Q: What surface of the target, the eukaryotic Protein C10, does the binder cover?

A: A mostly helical face, rich in methionine and other hydrophobic side chains, with lysines and an asparagine among them. The structures and binding changes discussed here are a model's predictions, not observations.

Q: The target sequence is MEPKTLTVDEARSAIREVVAAFNEPANLEKMNKARAEAGDDLAKMMQIVVPVALQIQTEVIKKYGFEPDNKGVMAFTMAIKAHSPNDEEISRLEAELKKKFLPQKKN

The starting design, a 70-residue minibinder, is SPEESDRIAREYVEYLRIVKLMLDGPDSDSPFLRRLTRYVARRVRRNKKGREYLREIGIDVDEVEAEEED

Predicted starting complex, target first:
Amino acid sequence: MEPKTLTVDEARSAIREVVAAFNEPANLEKMNKARAEAGDDLAKMMQIVVPVALQIQTEVIKKYGFEPDNKGVMAFTMAIKAHSPNDEEISRLEAELKKKFLPQKKN
Amino acid sequence: SPEESDRIAREYVEYLRIVKLMLDGPDSDSPFLRRLTRYVARRVRRNKKGREYLREIGIDVDEVEAEEED
């Protein structure tokens, strides 16, 4: 895991932008289609839903200096978790981001 | 091929690692995370590299499979 850190202002800005990206009409459509195809099938979740979610996230986090790949996503998640215990907005947005990678309720 | 099998195993474990990291904290005891862990363990149980990748994140395939049988 690469030890990249963000200031609280950078973290807040980045997580806001990531969550907003999932709500953009084109991305929301991609996620809805992927989830409909996968249903509750874990294999299809891994093969269809997760790649779409990661792609959306990586487009945003690269602007904050993270690699646009799985390593970058892990580093970003760590950087956010450094702040979420002490920032209500970051904590709330982190919870929203988690939902994008879970099968339930994201319909 | 063995190379493709190793690559697939790494992808499965990387996804699991990301989900585990995202759920770390209040949601770390998620039923979904348990199902996903069991699924990944089954998919890589005969792949030596996959077992290594799981061990690196604290998951032992033999322990996961023993829990399934209970």
């Amino acid at each position: 895991m690469e030890p990249k850190t963000l200031t609280v202002d950078e973290a807040r800005s980045a997580i806001r932008e990531v969550v907003a990206a999932f709500n953009e009409p084109a991305n929301l459509e991609k996620m809805n289609k992927a989830r409909a195809e996968a249903g509750d099938d874990l294999a299809k979740m891994m093969q269809i839903v997760v790649p779409v979610a990661l792609q959306i996230q990586t487009e945003v986090i690269k602007k904050y200096g993270f690699e646009p790949d799985n390593k970058g996503v892990m580093a970003f998640t760590m950087a956010i978790k450094a702040h979420s215990p002490n920032d209500e907005e970051i904590s709330r947005l982190e919870a929203e981001l988690k939902k994008k990678f879970l099968p339930q309720k994201k319909n | 091929s063995p190379e493709e099998s190793d690559r697939i195993a790494r992808e499965y474990v990387e996804y699991l690692r990301i989900v585990k990291l995202m759920l770390d904290g209040p949601d770390s005891d998620s039923p979904f995370l348990r199902r996903l862990t069991r699924y990944v363990a089954r998919r890589v149980r005969r792949n030596k590299k996959g077992r290594e990748y799981l061990r690196e994140i604290g998951i032992d395939v033999d322990e996961v499979e023993a829990e399934e049988e209970d």

Each candidate mutates the incumbent, the best binder so far. Give me a call on tyrosine 12 to threonine, glutamate 14 to histidine, leucine 21 to phenylalanine and phenylalanine 32 to methionine: keep, cut or indifferent?

A: Cut; predicted binding worsens. The original residues all touch the target: Tyr12 at Met46, Glu14 at Asn70, Leu21 around Met74, and Phe32 around Leu102. The candidate cannot be placed reliably, so its contacts offer no explanation.

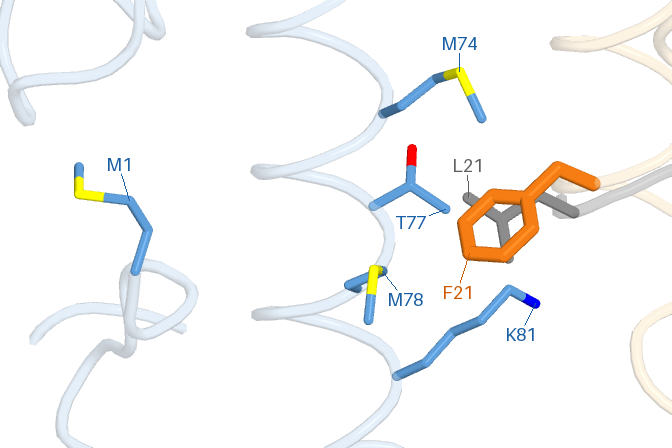
Leucine 21 to phenylalanine near target Met74, Thr77, Met78 and Lys81, with the old side chain gray, the new one orange and target residues blue. Throughout, dashed lines are the polar contacts of just the one model drawn; the text counts only contacts that most of the models share.

Q: Would proline 26 to aspartate be considered affinity-maturing?

A: No, predicted affinity stays flat. Neither residue makes lasting contact with the target from this loop position.

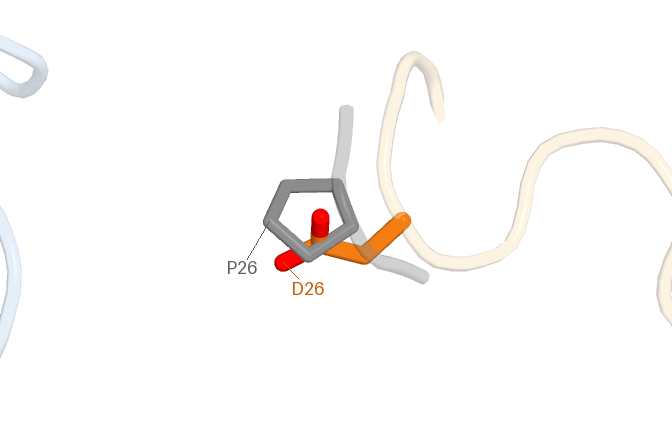
Proline 26 to aspartate, with no target residue near enough to draw.

Q: Would glutamate 14 to arginine, arginine 17 to histidine, methionine 22 to tyrosine and aspartate 27 to glutamine be a gain or a loss?

A: A predicted loss. The mutations remove the acids that hydrogen-bond to target Asn70 and pair with Lys98, and alter the residues against Met74 and Phe101. No dependable bound structure emerges, so the cause stays uncertain.

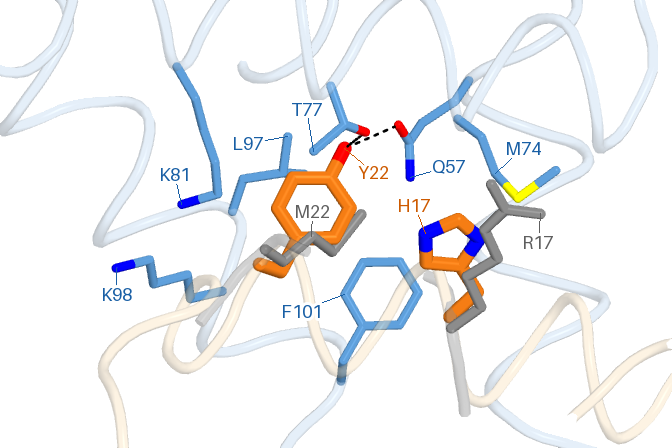
Methionine 22 to tyrosine and arginine 17 to histidine, with target Met74, Thr77, Leu97 and Phe101.

Q: How do arginine 17 to tryptophan, methionine 22 to leucine and tyrosine 39 to isoleucine affect the bound state?

A: It is essentially unaltered in the model. Trp17 still lies against target Met74, and Ile39 against Leu42 and Ala43. Leu22 keeps target Phe101 and adds Thr77 and Leu97, but loses a backbone hydrogen bond to Lys81. Gains and losses may cancel.

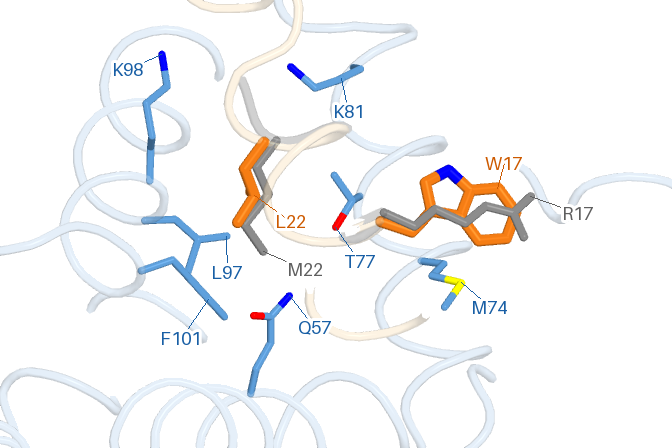
Methionine 22 to leucine and arginine 17 to tryptophan, with target Met74, Thr77, Leu97 and Phe101.

Q: What is your call on valine 19 to isoleucine?

A: Keep; predicted binding improves, making this the incumbent. Val19, in the first helix, has no stable contact, whereas isoleucine just reaches target Val50 and Phe101. Binder Phe32 also picks up target Met45. The extra carbon probably helps fill a hydrophobic gap.

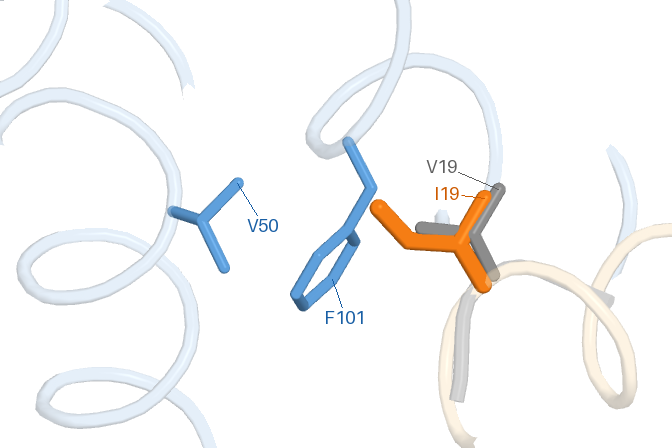
Valine 19 to isoleucine, with target Val50 and Phe101.

Q: Does glutamate 14 to phenylalanine mature affinity?

A: No, it erodes predicted affinity. The ring rests against target Asn70 and Met74 but cannot make glutamate's hydrogen bond to Asn70, and binder Phe32 loses target Met45. Hydrophobic bulk seems a poor substitute for that polar link.

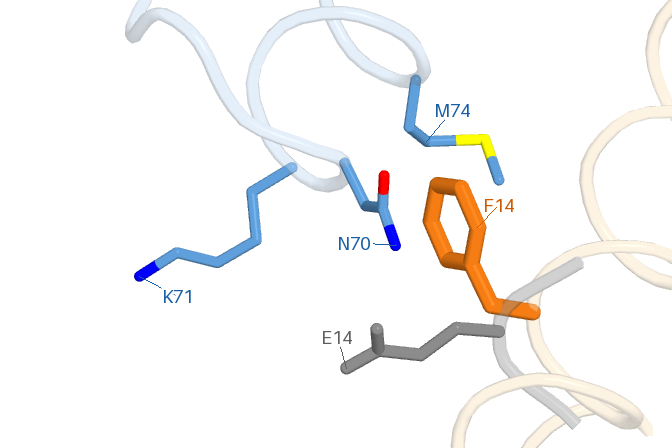
Glutamate 14 to phenylalanine, with target Asn70, Lys71 and Met74.

Q: Is aspartate 27 to tryptophan a gain or a loss?

A: A computed loss. Asp27 forms a salt bridge from its loop to target Lys98. Tryptophan gives up the charge and finds no steady partner, which probably accounts for the drop.

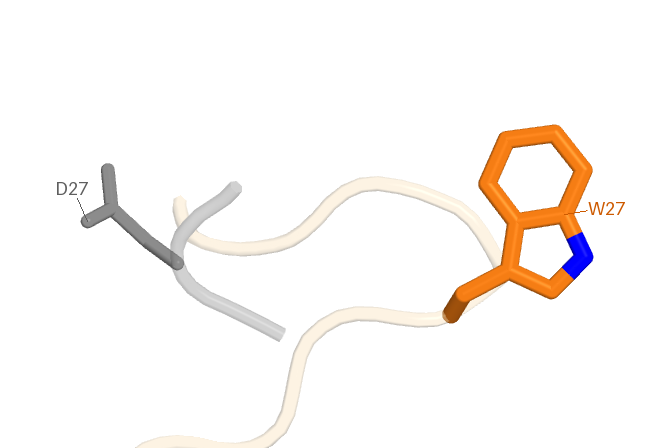
Aspartate 27 to tryptophan, with the old binder overlaid on the new pose and no target residue near enough to draw.

Q: How would you characterise the impact of tyrosine 12 to glutamate, arginine 17 to histidine and methionine 22 to leucine?

A: The modelled bound state is stabilised, and all three carry forward. Glu12 only grazes target Met46 and gives up tyrosine's hydrogen bond to Gln47, while His17 stays against Met74. Leu22 adds target Thr77 and Leu97 to Phe101, this time keeping the backbone bond to Lys81. That fuller packing may help, but leucine also appeared in a neutral candidate, and the credit belongs to the set.

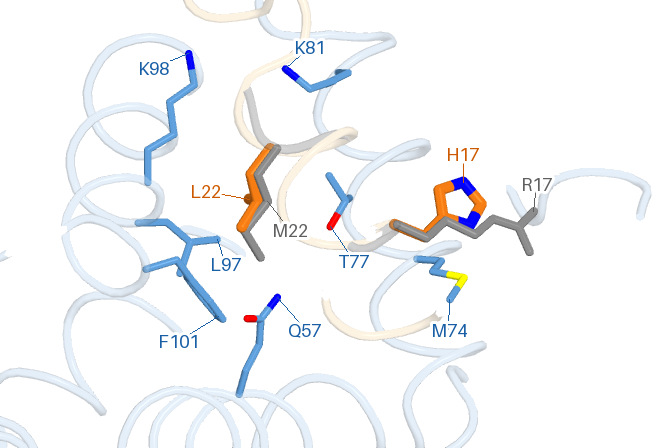
Methionine 22 to leucine and arginine 17 to histidine, with target Met74, Thr77, Lys81, Leu97 and Phe101.

Q: Keep, cut or indifferent on isoleucine 18 to valine, leucine 21 to valine, leucine 23 to isoleucine and aspartate 24 to glutamate?

A: Cut; binding is expected to worsen. Val18 retains target Asn70 and Met74 but no longer reaches Leu54 or Val73. Val21 adds target Thr77 while losing its backbone bond to Lys81. Ile23 still meets target Leu102, and Glu24 keeps its backbone bond to Lys81. Shortening central hydrophobic side chains plausibly leaves the interface underfilled.

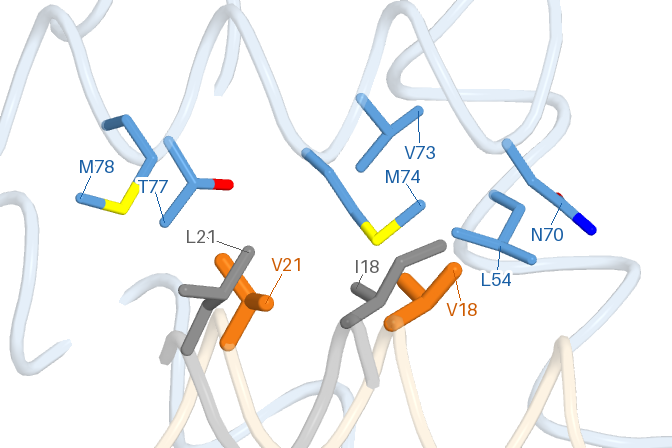
Isoleucine 18 to valine and leucine 21 to valine, with target Leu54, Val73, Met74 and Met78.

Q: Would tyrosine 15 to lysine, leucine 23 to phenylalanine, aspartate 24 to lysine and glutamate 69 to proline be affinity-maturing?

A: Yes, they mature predicted affinity and form the new incumbent. Lys15 loses tyrosine's contacts with target Pro51 and Asn70, but lies along Met46, Val50 and Leu54 and hydrogen-bonds to the Met46 backbone. Lysine can do both because its amine tips a long hydrocarbon stem. Phe23 adds target Lys98 to Leu102, Lys24 preserves the backbone bond to Lys81, and Pro69 makes no steady contact. Their separate contributions are unresolved.

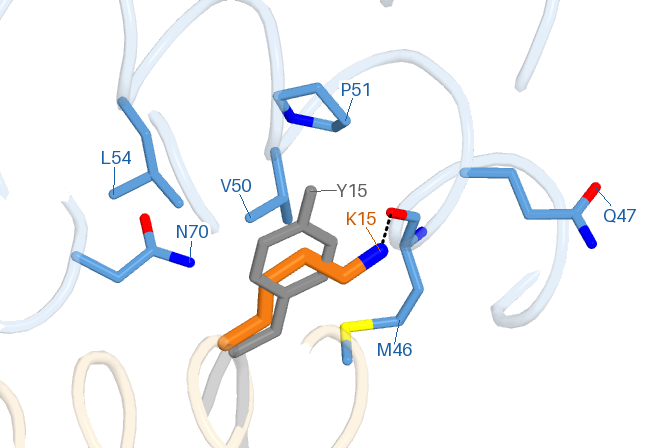
Tyrosine 15 to lysine, with target Met46, Val50, Pro51, Leu54 and Asn70.

Q: Gain or loss for glutamate 3 to arginine, lysine 15 to proline, leucine 22 to tyrosine and tyrosine 39 to tryptophan?

A: A large predicted loss. Pro15 keeps only target Leu54, and proline, lacking a backbone NH, may distort the first helix. Tyr22 packs much as leucine does but loses the backbone bond to target Lys81, and binder Glu14 loses its bond to Asn70. Arg3 has no lasting contact, and Trp39's added reach to target Leu42 and Gln47 evidently cannot compensate.

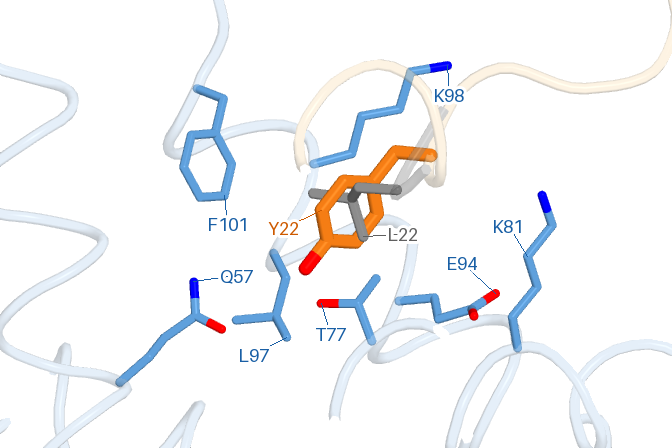
Leucine 22 to tyrosine, with target Thr77, Lys81, Leu97, Lys98 and Phe101.

Q: What happens to the bound state with glutamate 14 to aspartate, isoleucine 18 to leucine, isoleucine 19 to valine and lysine 24 to aspartate?

A: It is strongly destabilised in the model. The shorter Asp14 loses the hydrogen bond to target Asn70, Leu18 also loses touch with Asn70, and Val19 only brushes Phe101. Asp24 retains the backbone bond to target Lys81. These conservative swaps suggest that length and branching matter, though only position 19 has been compared alone.

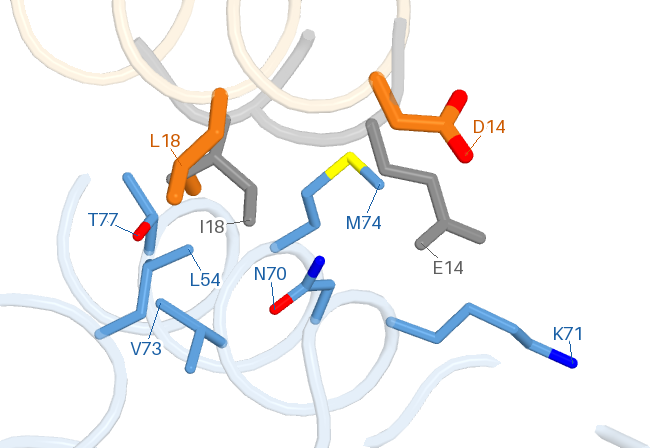
Isoleucine 18 to leucine and glutamate 14 to aspartate, with target Leu54, Asn70, Val73 and Met74.

Q: Give me a call on lysine 15 to tryptophan, leucine 22 to asparagine and arginine 35 to isoleucine.

A: Cut; predicted binding worsens sharply. Trp15 covers lysine's patch plus target Pro51 but drops the bond to the Met46 backbone. Asn22 keeps only target Lys98, abandoning Thr77, Lys81, Leu97 and Phe101. Position 35 skims target Leu42 either way. A small polar residue probably suits leucine's hydrophobic site poorly, although it is not tested alone.

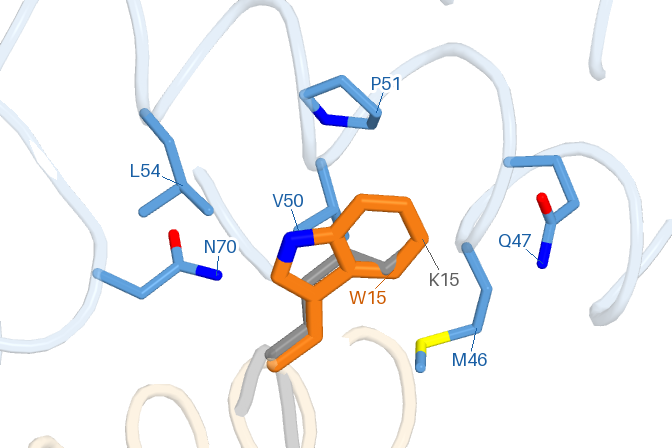
Lysine 15 to tryptophan, with target Met46, Val50, Pro51 and Leu54.

Q: Is aspartate 27 to glutamate an affinity-maturing mutation?

A: No, computed affinity stays flat. Either acid forms the salt bridge with target Lys98. Taken with the tryptophan result, this suggests that charge matters more than exact length here.

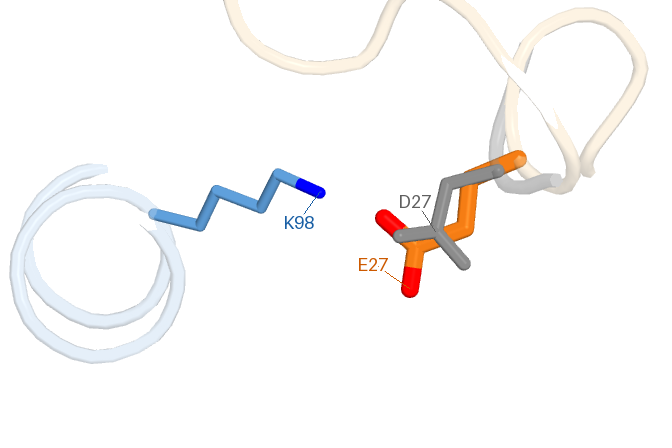
Aspartate 27 to glutamate, with target Lys98.

Q: Are aspartate 29 to asparagine, arginine 43 to lysine and glutamate 52 to alanine a gain or a loss?

A: Neither, by prediction. Binder positions 29 and 52 have no stable target contact, and both basic residues at 43 only graze target Gln47.

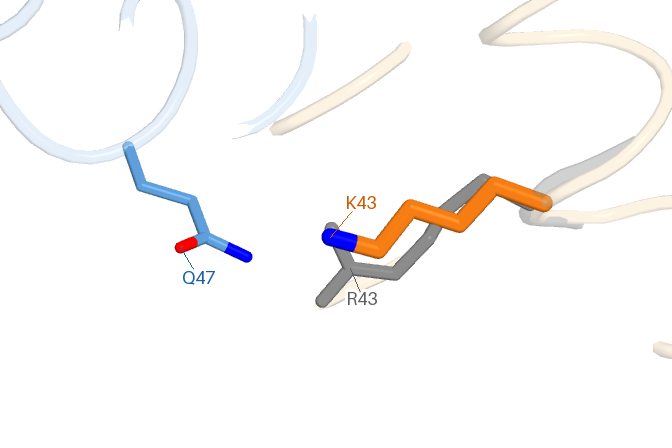
Arginine 43 to lysine, with target Gln47.

Q: How does the bound state respond to glutamate 3 to alanine, glutamate 52 to alanine and glutamate 67 to alanine?

A: It is about the same in the model. None of these helical positions engages the target before or after, and their charges appear dispensable.

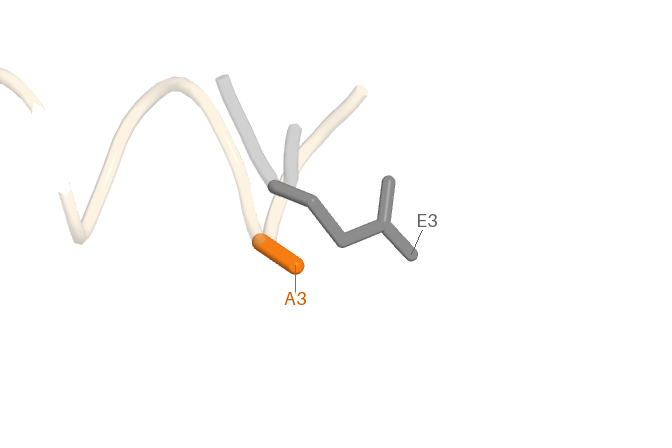
Glutamate 3 to alanine, with no target residue near enough to draw.

Q: Your call on arginine 10 to threonine, lysine 15 to glutamate and lysine 24 to valine?

A: Cut; predicted binding is much worse. Glu15 keeps target Val50 and Leu54 but loses Met46, and a carboxylate cannot donate lysine's hydrogen bond. Val24 touches target Lys81, yet the backbone bonds to it from binder positions 22 and 24 disappear. Position 10 has no steady contact either way. The lost bonds may share the blame.

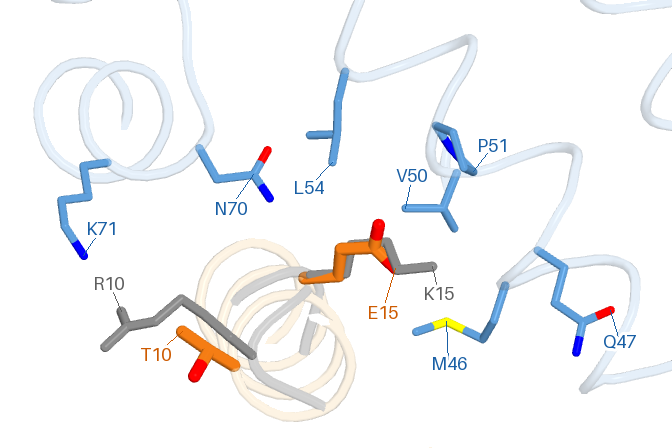
Lysine 15 to glutamate and arginine 10 to threonine, with target Met46, Val50, Leu54 and Asn70.

Q: Which design is best overall?

A: The incumbent carrying Glu12, Lys15, His17, Ile19, Leu22, Phe23, Lys24 and Pro69. It is predicted to bind far better than the start, with a confidently modelled interface.

Its sequence is SPEESDRIAREEVEKLHIIKLLFKGPDSDSPFLRRLTRYVARRVRRNKKGREYLREIGIDVDEVEAEEPD

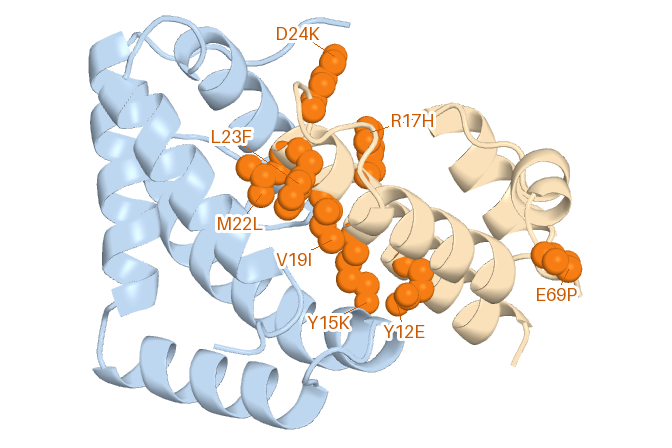
The final complex, with the target pale blue, the binder pale orange and side chains that differ from the start as orange spheres.

Q: What does this target want from a binder?

A: The predictions favor a first helix with well-fitted hydrophobic side chains: Ile18 against target Leu54 and Val73, Leu21 against Met74 and Met78, Ile19 and Leu22 against Phe101, and Phe23 against Leu102. From the second helix, Phe32, Leu36 and Tyr39 cover the target's stretch from Leu42 to Met46.

They also favor specific polar links: Glu14 to target Asn70, Lys15 to the Met46 backbone, an acid at 27 to Lys98, and backbone hydrogen bonds from positions 22 and 24 to Lys81. The firmest evidence, from single mutations, concerns positions 14, 19 and 27.

They disfavor trading the acids at 14 and 27 for aromatic rings. Less certainly, since these mutations come in groups, they disfavor shortening 18 and 21, asparagine or tyrosine at 22, and proline, tryptophan or glutamate at 15. Mutating positions outside the interface, such as 26, 52 and 67, makes little predicted difference.